Biochemist: Which surface of the target, a JAB domain-containing protein from Thermofilaceae, is this nanobody to cover?

The target sequence: MDVCPSLIVESLNVRKIVVPSLALESLWRECPGECAAALSGTRIEDVYHVLEAYKLRGTYTQGAFRVDFGDWVEAVHRAASSGLEYIGLLHIHKDSQSTPSPLDLRRMMECPGEVWVIMSKRGVRAWVYESELRELVVFVT

The starting nanobody: EVQLVESGGGLVQTGDSLRLSCAASGSIISNNWMAWFRQAPGKQRELVARVDSNGKTGYADFAKVRFTISRDTAKQTVYLQMSSLRPEDTAVYYCAVGDGTDGYWGQGTQVTVSS

Here is the predicted structure of the unmutated complex.
């Protein structure tokens, strides 16, 4: 069983996400091709406000980047200890699109409610799967 | 394939204690994490506590004083000792185990705390 440990957030009413440009730029610069960071912050009505991003270790296998489970658990712990909510992942696709790959979508379906902010050379887009895949409006600050 | 079985949940009164257990079957690499999460109806699943293979623990703020996580490495079992239970602790409690990029969840055990 592919196990995604993140039925953490019910995001049915979330439509927007605000992401600091420094978080995007910082991870992009450190990223060799594909990488991820855990995003945490607060929710106000239908908007997530990202306040922190923590780079996660992972492996690239079979054309997909998979995050380290222990790092993910630690990121969730850090968010909770800081009074923040876990929001989801910032995922870098340097050589691909700002849409979920088929393998990304499989991972998202195992983890309903997790927001994926996907950054590529084509821009920054955000996605969530709960009963269906939907796109969120991204605001970069 | 790793399978996780939680036990120890039930209906208790405010102020009671409960001990949850989760046994993992199957092969897990030695450098692993065990954790407890909980999910109340209509709420997000949230971390309660975690413990790594070296015995290092971490707790969510609501759990720091009242809950204790522990593990028995030989039995591949993680425990959650819960004391001074409150109605807001009512939830399904899930154990989770991870080794590298593989993660596993149990089916959950219901804890209900009446006032």
């Amino acid at each position: 069983m592919d196990v995604c440990p993140s039925l953490i957030v019910e995001s049915l009413n979330v439509r927007k996400i605000v992401v600091p440009s420094l978080a995007l730029e910082s991870l992009w610069r450190e990223c060799p091709g594909e990488c991820a960071a855990a995003l945490s912050g607060t929710r106000i009505e239908d908007v997530y406000h990202v306040l922190e991003a923590y780079k996660l270790r992972g492996t690239y296998t079979q054309g997909a980047f998979r995050v380290d489970f222990g790092d993910w658990v630690e990121a969730v712990h850090r968010a909770a200890s800081s009074g923040l909510e876990y929001i989801g992942l910032l995922h870098i696709h340097k050589d691909s699109q700002s849409t979920p790959s088929p393998l990304d979508l499989r991972r998202m379906m195992e983890c309903p409610g997790e927001v994926w902010v996907i950054m590529s050379k084509r821009g920054v887009r955000a996605w969530v799967y709960e009963s269906e895949l939907r796109e969120l409006v991204v605001f970069v600050t | 394939e790793v399978q996780l079985v939680e036990s120890g949940g039930g209906l208790v009164q405010t102020g009671d204690s409960l001990r949850l257990s989760c046994a993992a079957s199957g092969s897990i690499i030695s450098n692993n994490w065990m954790a407890w999460f909980r999910q109340a109806p209509g709420k997000q699943r949230e971390l309660v506590a975690r413990v790594d293979s070296n015995g290092k623990t971490g707790y969510a703020d609501f759990a720091k004083v009242r809950f204790t996580i522990s593990r028995d490495t030989a039995k591949q079992t993680v425990y959650l000792q819960m004391s001074s239970l409150r109605p807001e602790d009512t939830a399904v409690y899930y154990c989770a185990v991870g080794d590298g990029t593989d993660g596993y969840w149990g089916q959950g055990t219901q804890v209900t705390v009446s006032s």

Structural biologist: A helical stretch around target residues F69 to S81, with neighbouring strands and loops, though the starting nanobody has no reliable placement. All structures and binding changes here are computed, with no measurement to confirm them. Numbering is sequential along each chain, not by an antibody scheme.

Biochemist: How does predicted affinity change with the binder mutations V97D, G100K, T101I and Y104I?

Structural biologist: It falls. These add two charges to CDR3, but neither design docks convincingly, so contacts cannot explain the drop.

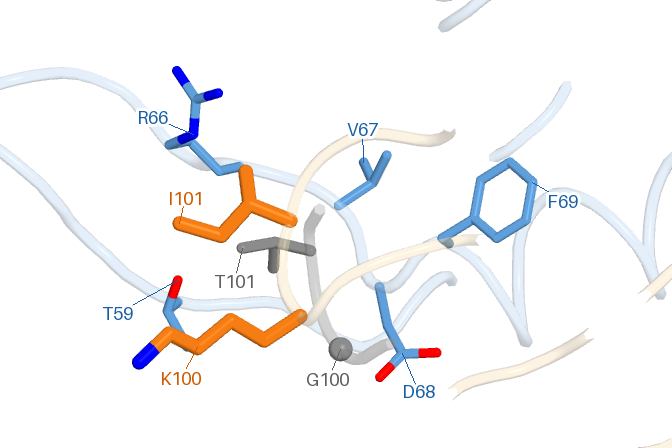
T101I and G100K near target R66, D68 and F69, with old side chains gray, new ones orange and target residues blue. Only one of the repeated predictions is pictured each time, with dashes for its possible hydrogen bonds; some don't hold up in repeat predictions, and the text doesn't count them.

Biochemist: Is binding lost with W33Y, G58P, G98P and Y104F?

Structural biologist: Yes, predicted binding declines, and the placement stays uncertain. Prolines in place of glycines may restrict CDR2 and CDR3, but the two aromatic swaps could also matter.

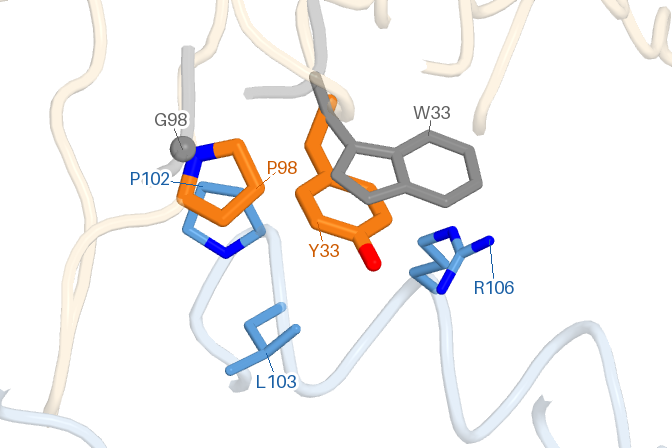
W33Y and G98P near target P102, L103 and R106, with the old binder laid onto the new pose.

Biochemist: Would the S30G variant bind less well than the running best?

Structural biologist: No, it is predicted to bind better, and it becomes the running best. The nanobody now takes a definite position, although G30 in CDR1 makes no consistent target contact. Glycine may let the loop adopt a more suitable shape.

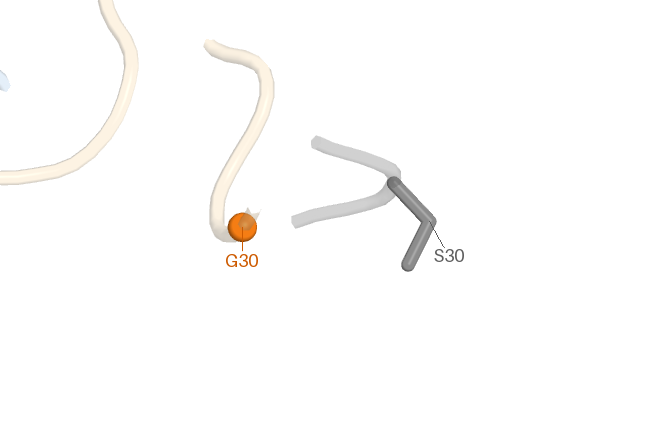
S30G, with the old binder laid onto the new pose and no target residue close enough to draw.

Biochemist: Any binding penalty from G58S, Y59F, D102T and Y104V?

Structural biologist: Yes, a large predicted penalty, with no reliable docking. Previously, binder G58 grazed target H77, the Y59 backbone hydrogen-bonded to it, and Y104 brushed target M1 and D2. Binder D102 formed a salt bridge with target R66. No single mutation can be blamed.

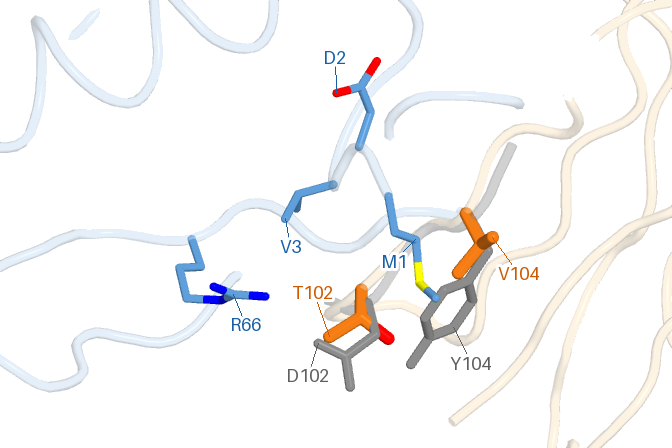
D102T and Y104V laid onto the earlier pose, near target M1, D2 and R66.

Biochemist: I only have budget for variants that improve binding. Does W33V qualify?

Structural biologist: It qualifies; predicted binding goes up, and V33 is kept. In CDR1, tryptophan lay against target F69, G70 and V73. Valine retains the last two, while binder Q44 loses its contact with target L12. A compact hydrophobic side chain may fit this helix more comfortably than a bulky ring.

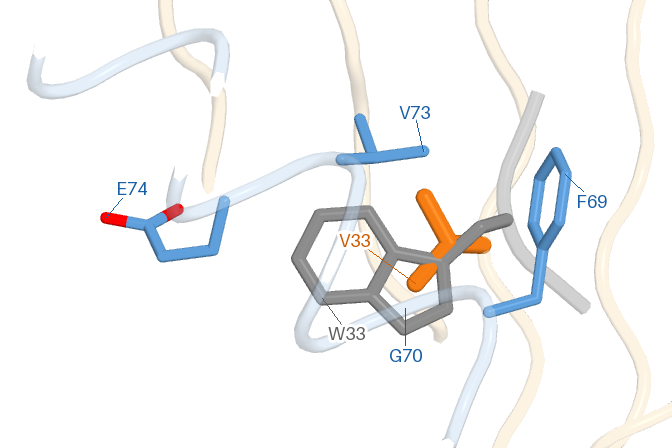
W33V beside target F69, G70, V73 and E74.

Biochemist: Does D102S improve affinity?

Structural biologist: No, predicted affinity is steady, so the running best stands. This CDR3 position trades its salt bridge with target R66 for a faint touch on target F69. The bridge apparently adds little, perhaps because pairing charges costs them favorable interactions with water.

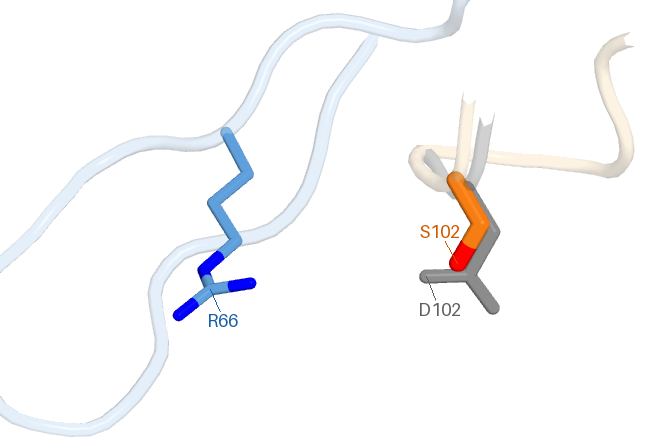
D102S beside target R66.

Biochemist: What does T101A do to predicted affinity?

Structural biologist: It holds steady, and the mutation is not kept. Threonine in CDR3 rests against target R66 and V67, whereas alanine reaches only R66. That suggests the V67 contact is dispensable.

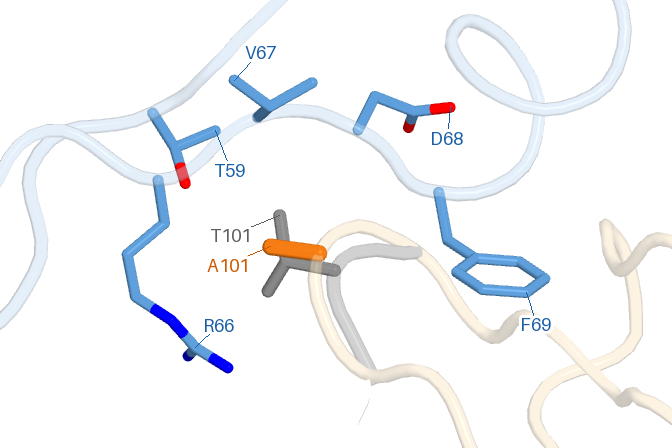
T101A near target R66, V67 and D68.

Biochemist: Is binding lost with Y59S, G98Y, G100Q and Y104K?

Structural biologist: Yes, predicted binding declines sharply, leaving no dependable placement. Binder G98 skimmed target F69, G100 made a backbone-to-backbone hydrogen bond with it, and the Y59 backbone bonded to target H77; Y104 had no lasting contact. Replacing both glycines may crowd CDR3 against the target, though their effect is not isolated.

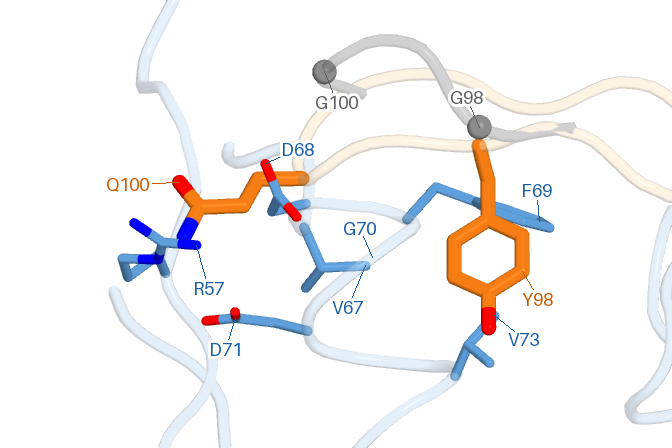
G100Q and G98Y laid onto the earlier pose, near target D68, F69 and G70.

Biochemist: Would the variant with D52T and T101L bind less well than the running best?

Structural biologist: No, it is expected to bind better, and both are carried forward. Binder position 52 in CDR2 has no stable contact either way. L101 leans on target D68, where threonine met R66 and V67.

The wider interface shifts too. Binder Q44 gains a hydrogen bond to the target I87 backbone, binder L47 meets target A80, and binder R50 hydrogen-bonds to target H77. Meanwhile, binder V33 loses target G70, and G100 loses its backbone bond to target F69. The gain may reflect this resettling, but neither mutation can take sole credit.

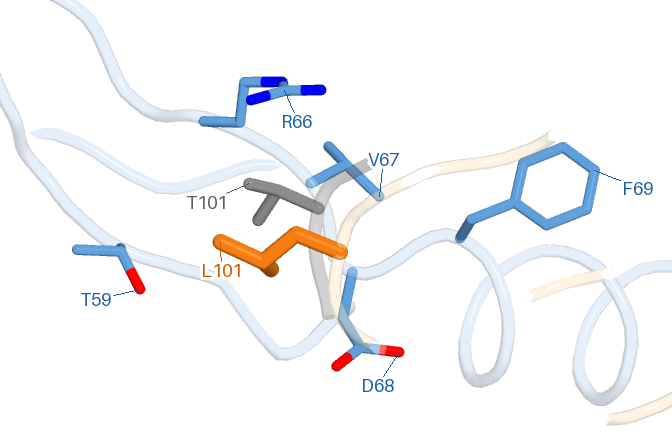
T101L near target R66, V67, D68 and F69.

Biochemist: Any binding penalty from K56R?

Structural biologist: None is predicted, and no bonus either, so K56 stays. The swap preserves a positive charge in CDR2, and neither side chain engages the target consistently.

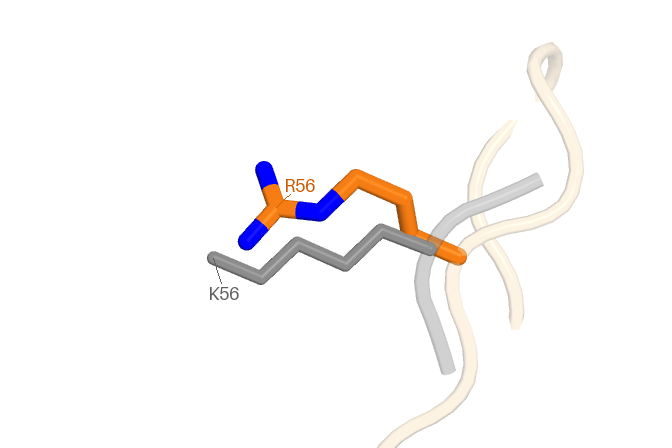
K56R, with no target residue close enough to draw.

Biochemist: Does the combination of V97T, G98F, D102R and G103L earn a place in my budget?

Structural biologist: It doesn't; predicted binding goes far down and the docking becomes uncertain. In CDR3, V97 and G98 grazed target F69, and the G103 backbone hydrogen-bonded to target D2. Arginine at binder position 102 might repel target R66, the aspartate's former partner, and bulk at the glycines might distort the loop.

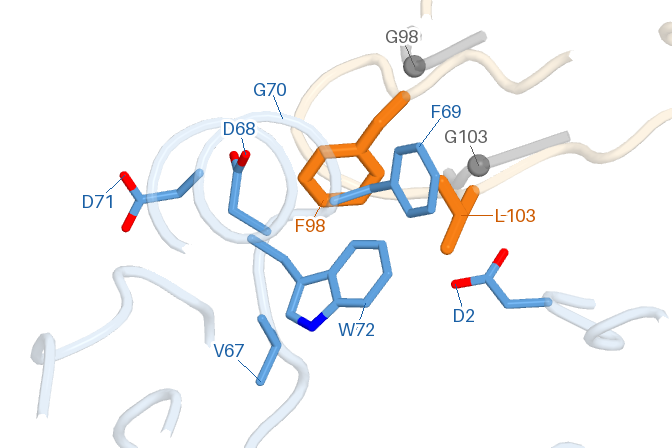
G103L and G98F laid onto the earlier pose, near target D2, F69 and W72.

Biochemist: Tell me whether N31G improves affinity.

Structural biologist: No, predicted affinity drops steeply, and the binder has no clear placement. N31 in CDR1 had no regular target partner, so contacts do not explain this. It may support the loop's shape; evidently glycine's benefit at position 30 does not extend next door.

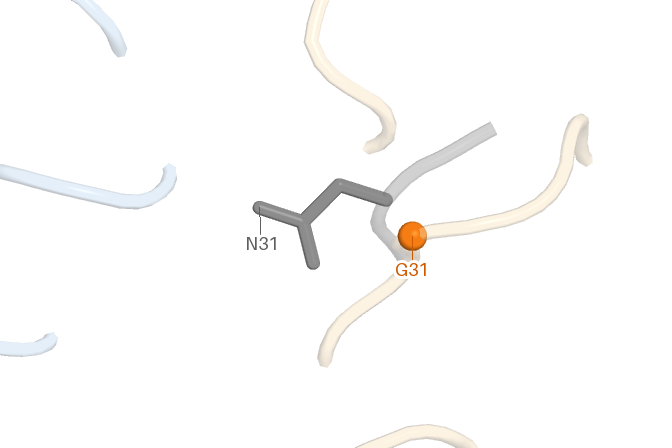
N31G laid onto the earlier pose, with no target residue close enough to draw.

Biochemist: Describe the change in predicted affinity with R50L, G98S, L101I and D102Q.

Structural biologist: It falls, and the nanobody docks differently. Binder R50 in CDR2 lay against target V73 and H77, hydrogen-bonded to H77 and formed a salt bridge with E74. Leucine cannot make those polar links and sits against target I44 and H49.

CDR3 moves too: S98, I101 and Q102 leave target F69, D68 and R66 for target L22, A23 and L51 to A53, making new backbone hydrogen bonds there. Losing R50 plausibly contributes, but it changes alongside three other residues.

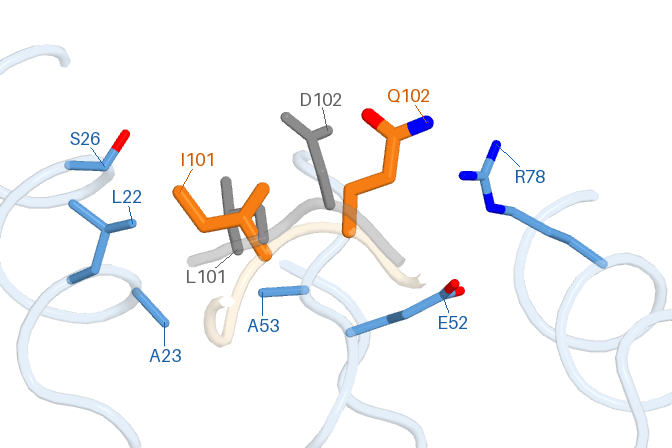
L101I and D102Q near target L22, A23, E52 and A53, with the old binder laid onto the new pose.

Biochemist: Is binding lost with D99R?

Structural biologist: Yes, predicted binding declines greatly, with no trustworthy docking. D99 in CDR3 had no persistent target contact, so no broken interaction accounts for this. Reversing the charge might disturb the loop in this particular sequence.

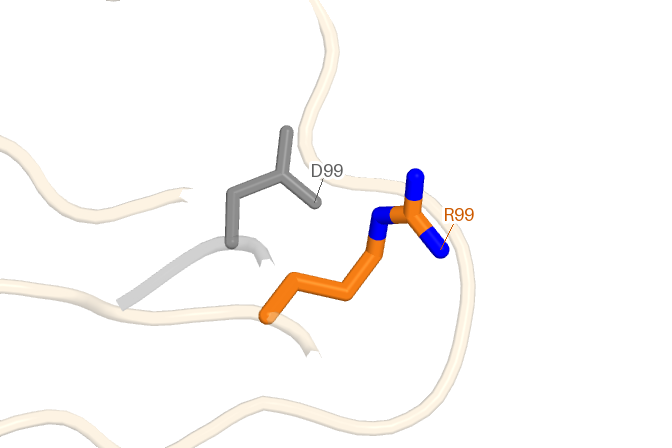
D99R laid onto the earlier pose, with no target residue close enough to draw.

Biochemist: Would the variant with M34V, N54E, D99R and D102S bind less well than the running best?

Structural biologist: No, it is predicted to bind better, and all four are kept. Binder positions 34, 54 and 99, one in each CDR, lack stable target contacts before and after. S102 gives up the salt bridge for light touches on target M1, R66 and F69, while binder Q44 gains packing against target Y86.

Alone, D99R was very damaging and D102S was neutral in an earlier design, so a mutation's effect appears to depend on its company. The contacts do not reveal why this combination works.

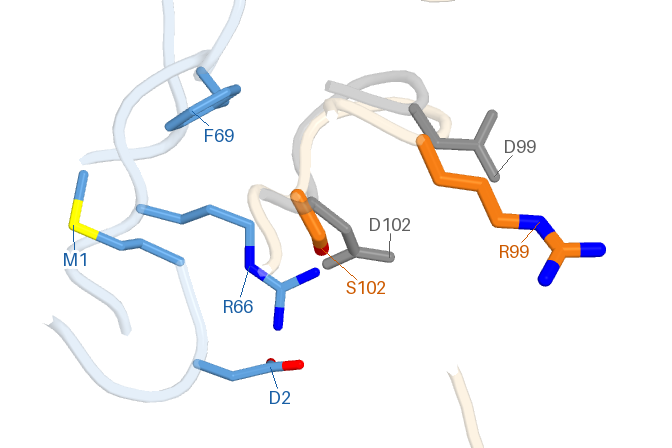
D102S and D99R, with target M1, D2, R66 and F69.

Biochemist: Any binding penalty from Y104F?

Structural biologist: None in the prediction, and no bonus, so Y104 remains. Neither ring holds a contact with the target from this end of CDR3, and the hydroxyl seems unimportant.

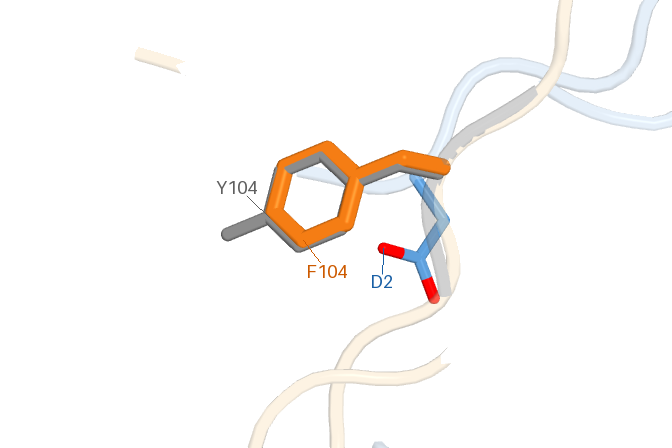
Y104F near target D2.

Biochemist: On the same budget, does the variant with Y59M, G98Y, S102Y and G103H qualify?

Structural biologist: It doesn't; computed binding goes down heavily, and the placement is no longer credible. Binder Y59 brushed target H77 and S81, while G98, S102 and G103 all skimmed target F69, the last two also reaching the target's N-terminus. Three rings may be too bulky for that close approach.

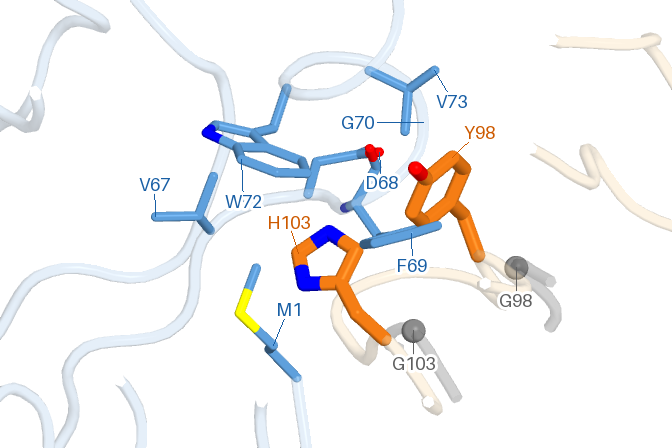
G103H and G98Y laid onto the earlier pose, near target M1, F69 and W72.

Biochemist: Which design is best overall?

Structural biologist: The one carrying S30G, W33V, M34V, D52T, N54E, D99R, T101L and D102S. It is predicted to bind far better than the start, with a confidently modelled interface.

Its sequence: EVQLVESGGGLVQTGDSLRLSCAASGSIIGNNVVAWFRQAPGKQRELVARVTSEGKTGYADFAKVRFTISRDTAKQTVYLQMSSLRPEDTAVYYCAVGRGLSGYWGQGTQVTVSS

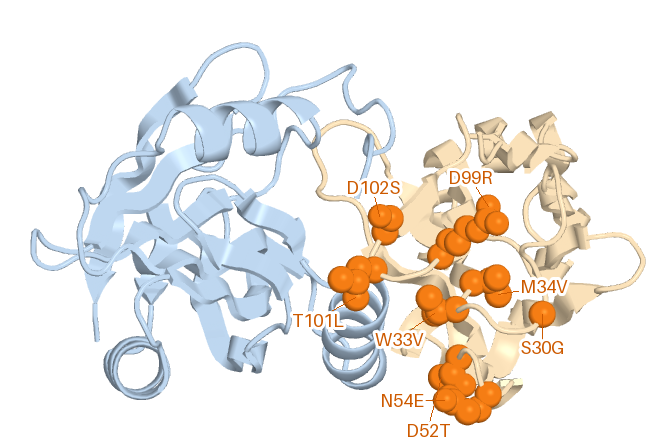
The final complex, with the target pale blue, the binder pale orange and side chains that differ from the start as orange spheres.

Biochemist: What does this target want from a binder?

Structural biologist: The predictions favor hydrophobic cover along the helix. In the final design, binder V33 meets target F69 and V73, binder A96 and W105 also touch F69, and binder F37, R45 and W105 gather around target W72. Binder L47 covers target V76, H77 and A80. Binder L101 rests on target D68 and shares a backbone hydrogen bond with F69.

Polar links complete the interface, many from the framework. Binder arginines R50 and R45 pair with target E74 and E114, respectively. Binder Q44 hydrogen-bonds to the target backbone at I87 and G113, as binder D61 and K64 do at A80 and S81. These framework positions are never varied, so their importance is inferred from contacts alone.

In the binder's loops, the predictions favor glycine at 30, asparagine at 31, a compact hydrophobic residue at 33 and, less certainly, arginine at 50 and leucine at 101 alongside T52. Position 102 needs no salt bridge. They disfavor D99R on its own and combinations that replace the CDR3 glycines at 98, 100 or 103, particularly with bulky side chains.